# Tuning a minibinder against L-fucose mutarotase

A loop tyrosine is the landmark of this site on bacterial L-fucose mutarotase, and the starting 74-residue minibinder sets two helices around it. Every structure and binding effect here is computed, so however believable, none has been measured.

Target sequence: MLIGISPVIGPELLDTLFRMGHGDEIVLADAFFTGDSLNSRVIRADGLRIPALLDGILALINLDSYVEHPVIMMQPVPGDELDLSVERAYREVIDRRWPGTPPTERMERFAFYERTKKVFAVVMTGETVKYGNIILKKGVIPV

Starting binder: GASEYENASPEEREQLVAILERRLERAKESPNAEAAVRQLRLIRARMRSDLRWMRDNEGFRELLAEFEEFLAAQ

In silico complex, binder last:
Amino acid sequence: MLIGISPVIGPELLDTLFRMGHGDEIVLADAFFTGDSLNSRVIRADGLRIPALLDGILALINLDSYVEHPVIMMQPVPGDELDLSVERAYREVIDRRWPGTPPTERMERFAFYERTKKVFAVVMTGETVKYGNIILKKGVIPV
Amino acid sequence: GASEYENASPEEREQLVAILERRLERAKESPNAEAAVRQLRLIRARMRSDLRWMRDNEGFRELLAEFEEFLAAQ
Repeated sequence: MLIGISPVIGPELLDTLFRMGHGDEIVLADAFFTGDSLNSRVIRADGLRIPALLDGILALINLDSYVEHPVIMMQPVPGDELDLSVERAYREVIDRRWPGTPPTERMERFAFYERTKKVFAVVMTGETVKYGNIILKKGVIPV
Repeated sequence: GASEYENASPEEREQLVAILERRLERAKESPNAEAAVRQLRLIRARMRSDLRWMRDNEGFRELLAEFEEFLAAQ
């Protein structure tokens, strides 16, 4: 436990967030997404849900201002319904921590898988909502 | 990444200028002016520190001048 660091941020995640350069990305994966099969750098957070992790992470990093969409979620497959309350819960955290963050991009499922292969790390979480996966692009730390 | 000048294609360089222009436009229209201004000041600080962009891209320099003009009026 460290003063100023949320208890949801374990030492492995803290080290990962520190080592990420600006422009590097991190995936927070829901329980239905096998992100650990797509990337070699995996952090386990099985007992945690994504809104709490987002709040802890975004207290420590900002989001890239040099891209149109520093926040990406998966687009539902054709014919599947999307529960908009999931994104609303995530945006409540994002907009509180970093006001003015551009709208979330919805990325087609296969493209999301390909992007996951290239991110800096994947956090496997216990999030049980459908289509709850989110990609964050780290920005430059203000001095 | 593609945000670094030397790694950006000509198209990506034009895209960054367009992205930052949209950030300024969004801030001008924001119902939360205080938060929008704080965000623009962070972006301005990053733009000022990107020496290759400042040296080599006229559109980037012109846009930074627009940021400065808007922020000075706040």

That tyrosine is the target's Y66, flanked by acidic D64 and E68. Nearby lies a proline-rich target loop running from W98 to P103. Each step changes the working design, the best binder so far, and is compared with it.

## 1. N7G and R38S

Neither N7, in the binder's opening loop, nor R38, in helix 2, has a steady target contact. With N7G and R38S, predicted affinity decreases sharply and the model cannot place the binder reliably. Contacts do not explain this, though glycine and serine could both loosen the fold.

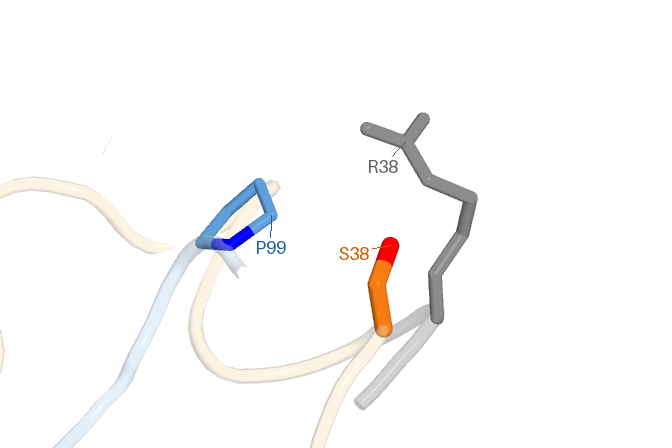
R38S near target P99, with the old side chain gray, the new one orange and the target blue. Only one of the repeated predictions is pictured each time, with dashes for its possible hydrogen bonds; the text goes by what most predictions agree on, which may be fewer bonds.

## 2. L16I

L16I alters a helix 1 leucine that rests against target Y66. Predicted binding is stronger, and this becomes the working design. I16 keeps the contact, while binder Y5 now meets target H22 and D64, hydrogen-bonding to the latter. The differently branched side chain may help by repositioning the opening loop.

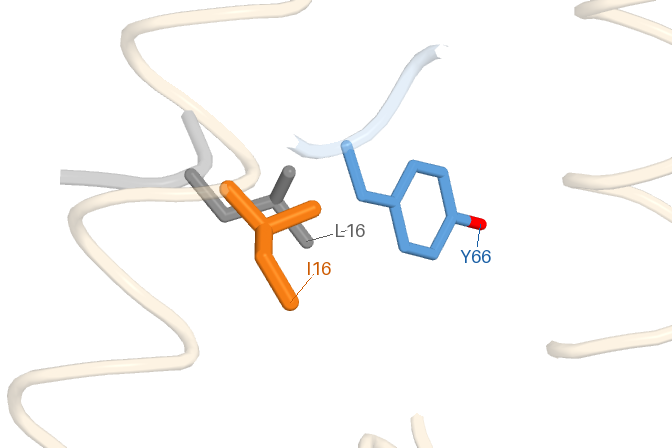
L16I beside target Y66.

## 3. E4L and W53Y

Loop residue E4 grazes target H22 and G23, and W53 in helix 2 leans on target Y66. Together, E4L and W53Y are predicted to impair binding. L4 settles against G23, but Y53 has no steady contact. Either change could be responsible.

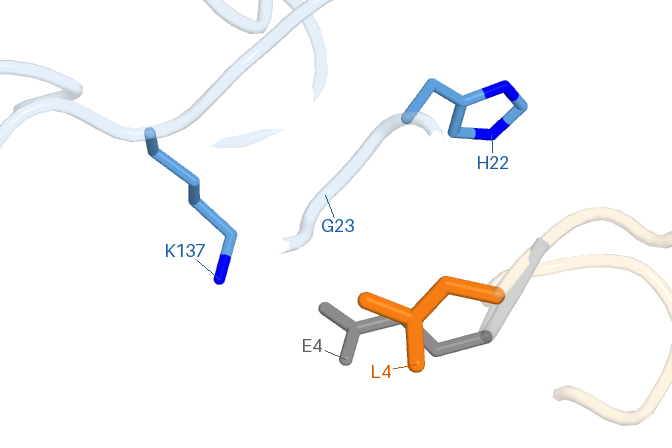
E4L with target H22, G23 and K137.

## 4. D50W

D50W replaces a helix 2 aspartate that touches and hydrogen-bonds to target Y66. The variant is far less likely to bind, by the model, and has no dependable placement. Tryptophan probably crowds the tyrosine, and it cannot accept a hydrogen bond as the carboxylate can.

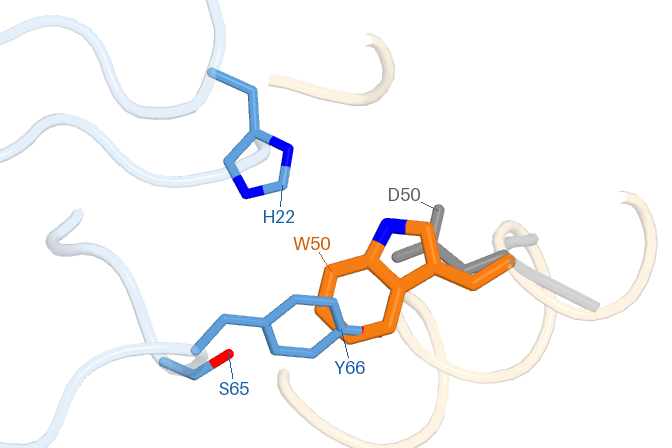
D50W laid onto the earlier pose, with target H22, S65 and Y66.

## 5. R22Q, R23I and L42W

In helix 1, R22 forms a salt bridge with target E68, while R23 hydrogen-bonds to the target's D64 backbone and touches S65 and P102. L42 in helix 2 meets target W98. R22Q, R23I and L42W are predicted to destabilize the complex severely, leaving its arrangement uncertain. Lost polar contacts or added bulk could be the cause.

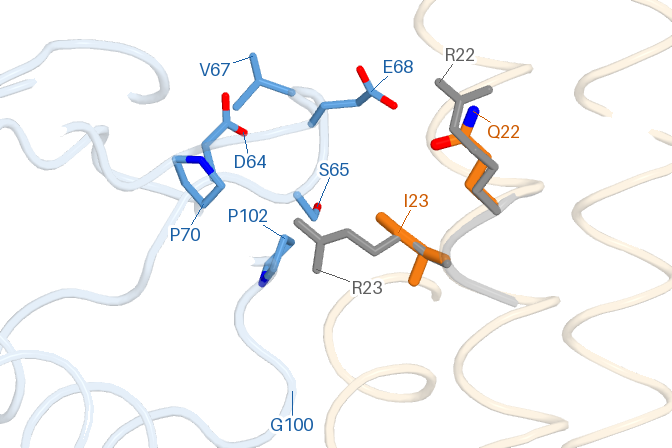
R23I and R22Q laid onto the earlier pose, with target D64, S65, V67, E68, P70, G100 and P102.

## 6. M47K

M47, in helix 2, only brushes target Y66. With M47K, predicted binding is much weaker and no convincing complex emerges. So light a contact hardly accounts for this; the lysine may bury a charge where the binder needs a nonpolar side chain.

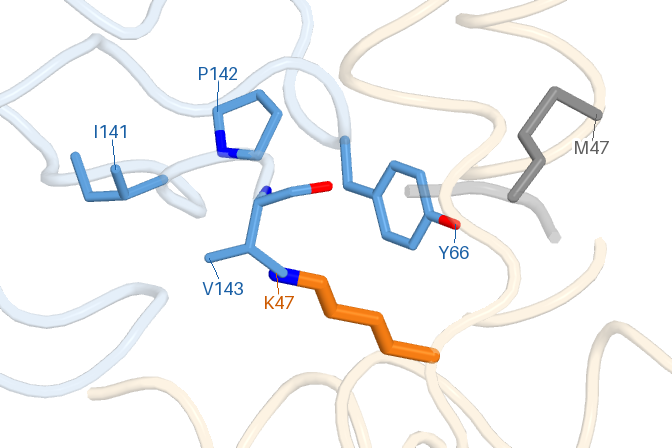
M47K laid onto the earlier pose, with target Y66, I141, P142 and V143.

## 7. A2N, Q39S and W53Y

Loop residue A2 skims target H22. In helix 2, Q39 skims target W98 and P99, and W53 touches target Y66. Predicted affinity increases with A2N, Q39S and W53Y, and all are carried forward.

N2 now lies against H22 and S39 against W98, while Y53 is disengaged. Binder L20, R26 and R38 gain contacts with target S65, G100 and W98, respectively, though binder Y5 stops resting on H22 and D64. The smaller serine may let the proline-rich loop approach, but its contribution is not isolated.

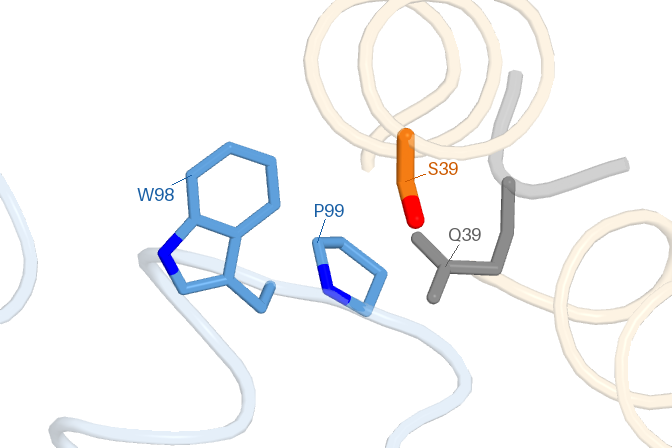
Q39S with target W98 and P99.

## 8. E4P, Y5M and S30T

E4P, Y5M and S30T all fall in binder loops. E4 has no steady contact, Y5 touches target Y66, and S30 just reaches target P99. The combination is predicted to impair binding greatly. P4 meets target H22 and Y66, and M5 retains Y66, but T30 loses its contact, as does binder N2 with H22. Proline may constrain the opening loop unfavorably.

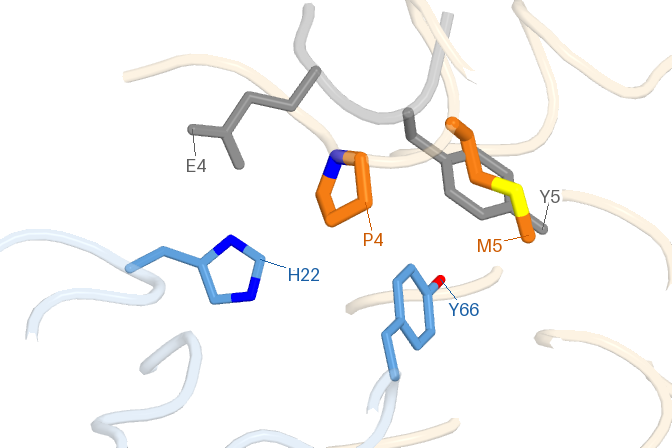
Y5M and E4P with target H22 and Y66.

## 9. N2D, R26M and A35Y

Loop residue N2 touches target H22, R26 in helix 1 lies along target G100 and P102, and A35 in helix 2 sits against target P99. After N2D, R26M and A35Y, the model finds binding far less likely and offers no trustworthy pose. Tyrosine may not fit alanine's space, although both other changes also make the binder more negative.

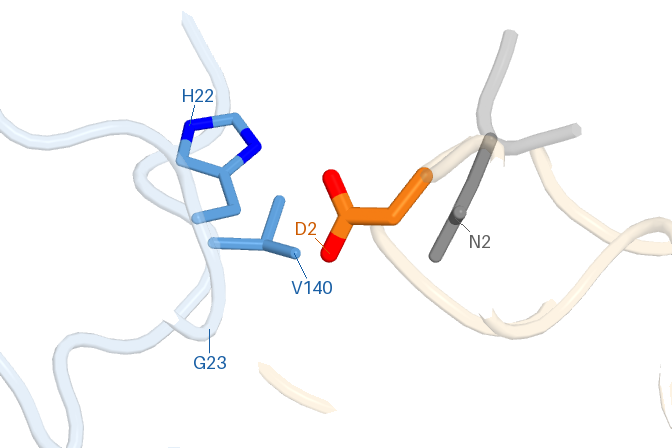
N2D with target H22, G23 and V140.

## 10. Q15K and L42V

Q15 in helix 1 has no steady contact, and L42 rests on target W98. Q15K and L42V leave predicted affinity about the same and are not kept. K15 stays free, while V42 touches target W98 and P142. Binder S39 gains a hydrogen bond to the target's P99 backbone, but binder R38 leaves W98, so the effects may cancel.

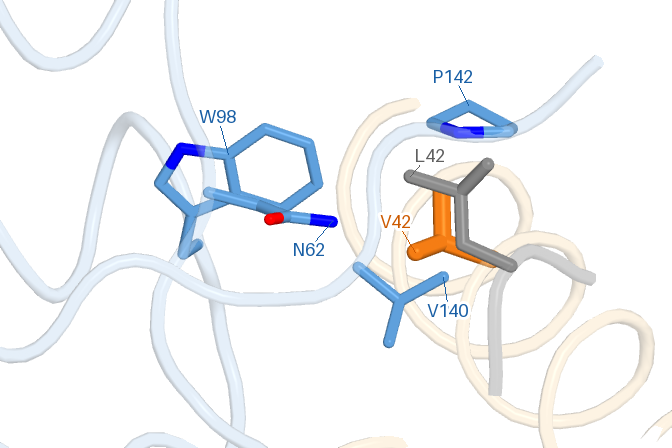
L42V with target N62, W98, V140 and P142.

## 11. Y5M and I16L

Y5 and I16 both contact target Y66; Y5M alters the loop, and I16L restores the starting leucine. The pair is predicted to stabilize the complex and enters the working design.

Both new residues still touch Y66. Binder N2 leaves target H22, and binder L20 and R46 lose their links to target S65, so contacts do not explain the gain. Given step 2, the preference at position 16 probably depends on its neighbors, and Y5M looks less suspect in step 8.

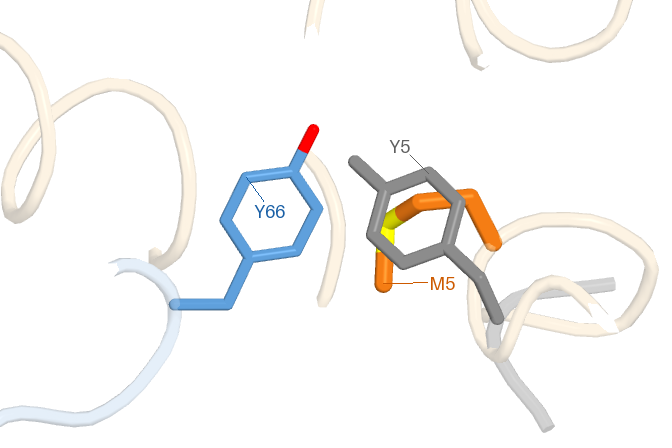
Y5M beside target Y66.

## 12. M5Q, L42F and R46Q

M5 touches target Y66, and L42 meets target N62, W98 and P142. R46, in helix 2, forms a salt bridge with target D64 and lies against Y66 and V140. With M5Q, L42F and R46Q, predicted binding is essentially unchanged, and the working design stands.

The packing survives, but the salt bridge goes, along with binder R38's hydrogen bond to the target's R97 backbone. Binder E4 also no longer sits near the like charge of D64, which may compensate.

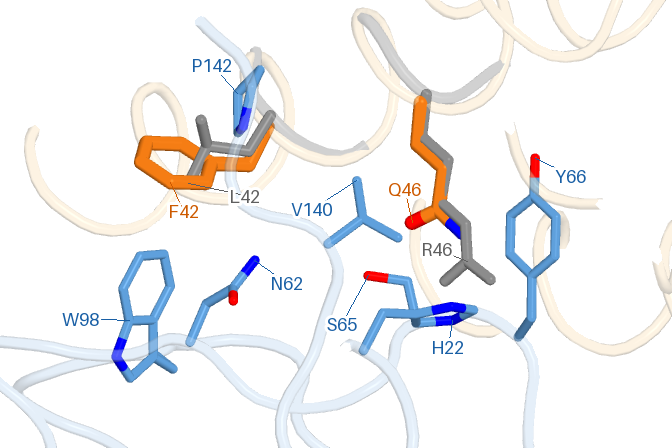
L42F and R46Q with target H22, N62, S65, Y66, W98, V140 and P142.

## 13. R38Y and R46Y

R38 hydrogen-bonds to the target's R97 backbone and rests on W98, while R46 engages target D64, Y66 and V140. Predicted affinity decreases steeply with R38Y and R46Y, and no reliable pose remains. Since step 12 tolerates losing both the hydrogen bond and the salt bridge, poorly fitting rings are a likelier cause.

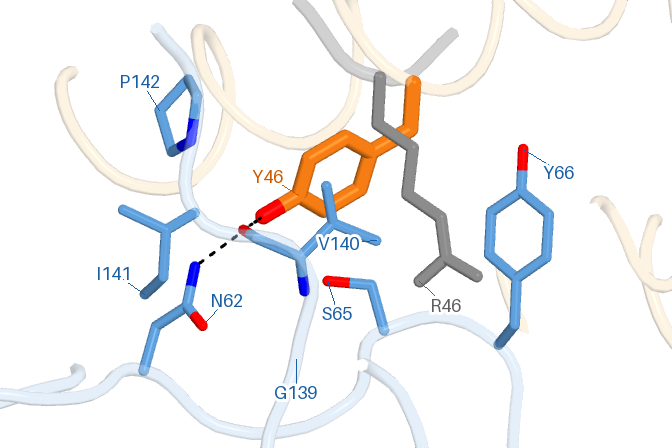
R46Y with target N62, S65, Y66, G139, V140, I141 and P142.

## 14. E4H and L20V

E4 lies near target D64, another acid, and L20 in helix 1 contacts target Y66. E4H and L20V make the design less likely to bind, by the model. H4 grazes target H22, V20 still touches Y66, and binder R46 regains a hydrogen bond to target S65. Shorter valine may cover the ring less well, outweighing any relief of repulsion.

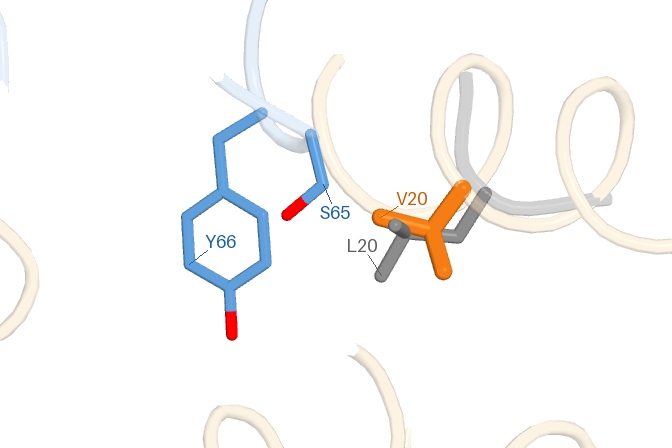
L20V with target S65 and Y66.

## 15. E11A, Q15K and R23S

E11A, Q15K and R23S all lie in helix 1. E11 has no steady contact, and Q15 hydrogen-bonds to target E68. R23 hydrogen-bonds to the target's D64 and G100 backbones and touches S65, G100 and P102. The set is predicted to improve binding and is adopted.

A11 stays free, K15 lies against E68, and S23 keeps only the G100 hydrogen bond. Serine may fit the loop more easily, or the charge changes may suit E68. Q15K brought no evident gain in step 10, and no change can be credited alone.

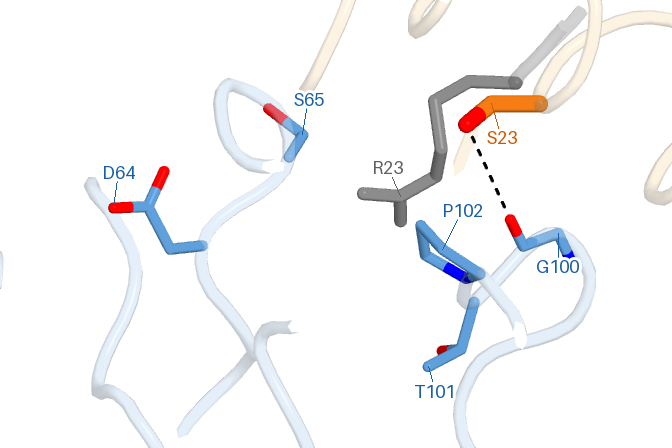
R23S with target D64, S65, G100, T101 and P102.

## 16. A35S and R38L

A35 sits against target P99, and R38 engages the target's R97 backbone and W98. With A35S and R38L, predicted binding is far weaker. S35 keeps P99 and adds a hydrogen bond to the target's R96 backbone; L38 keeps W98 but cannot bond to R97. Every replacement of R38 accompanies a large predicted loss, suggesting that its long, charged side chain matters, though it is never changed alone.

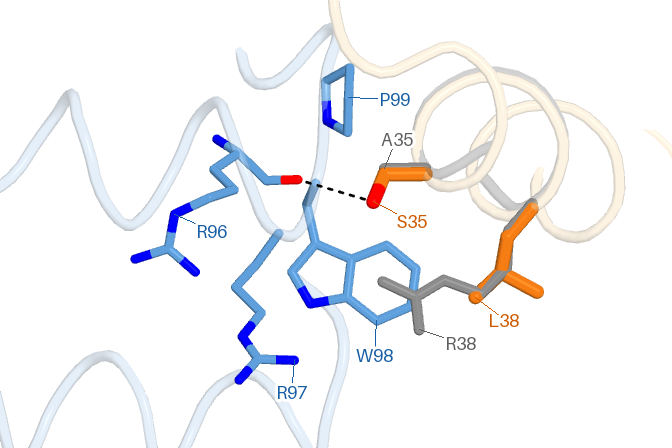
A35S and R38L with target R96, R97, W98 and P99.

## What the target wants

The best design comes from step 15 and carries A2N, Y5M, E11A, Q15K, R23S, Q39S and W53Y. Its predicted binding is much stronger than the start's, with a confidently modelled interface.

Final binder: GNSEMENASPAEREKLVAILERSLERAKESPNAEAAVRSLRLIRARMRSDLRYMRDNEGFRELLAEFEEFLAAQ

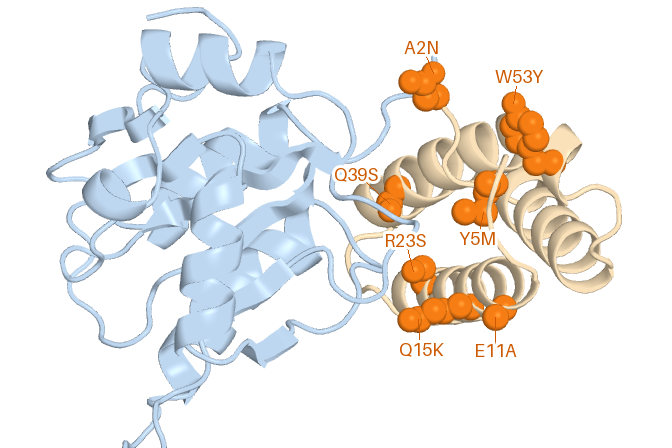
The final complex, with the target pale blue, the binder pale orange and side chains that differ from the start as orange spheres.

The predictions favor surrounding target Y66 with nonpolar side chains at binder positions 5, 16, 19 and 20, plus a hydrogen bond from D50. Along the target's R97 to P102 stretch, they favor small binder residues at 23, 35 and 39, with arginines at 26 and 38 reaching backbone groups, although this evidence comes from combined changes.

Binder position 42 accepts leucine, valine or phenylalanine against target W98. Position 46 suits a flexible polar side chain, and its salt bridge with target D64 appears negotiable.

The clearest things to avoid are tryptophan at binder position 50 and lysine at 47, each predicted to be very damaging alone. Replacing R38 or E4, or putting tyrosine at 35 or 46, is also disfavored, with less certainty.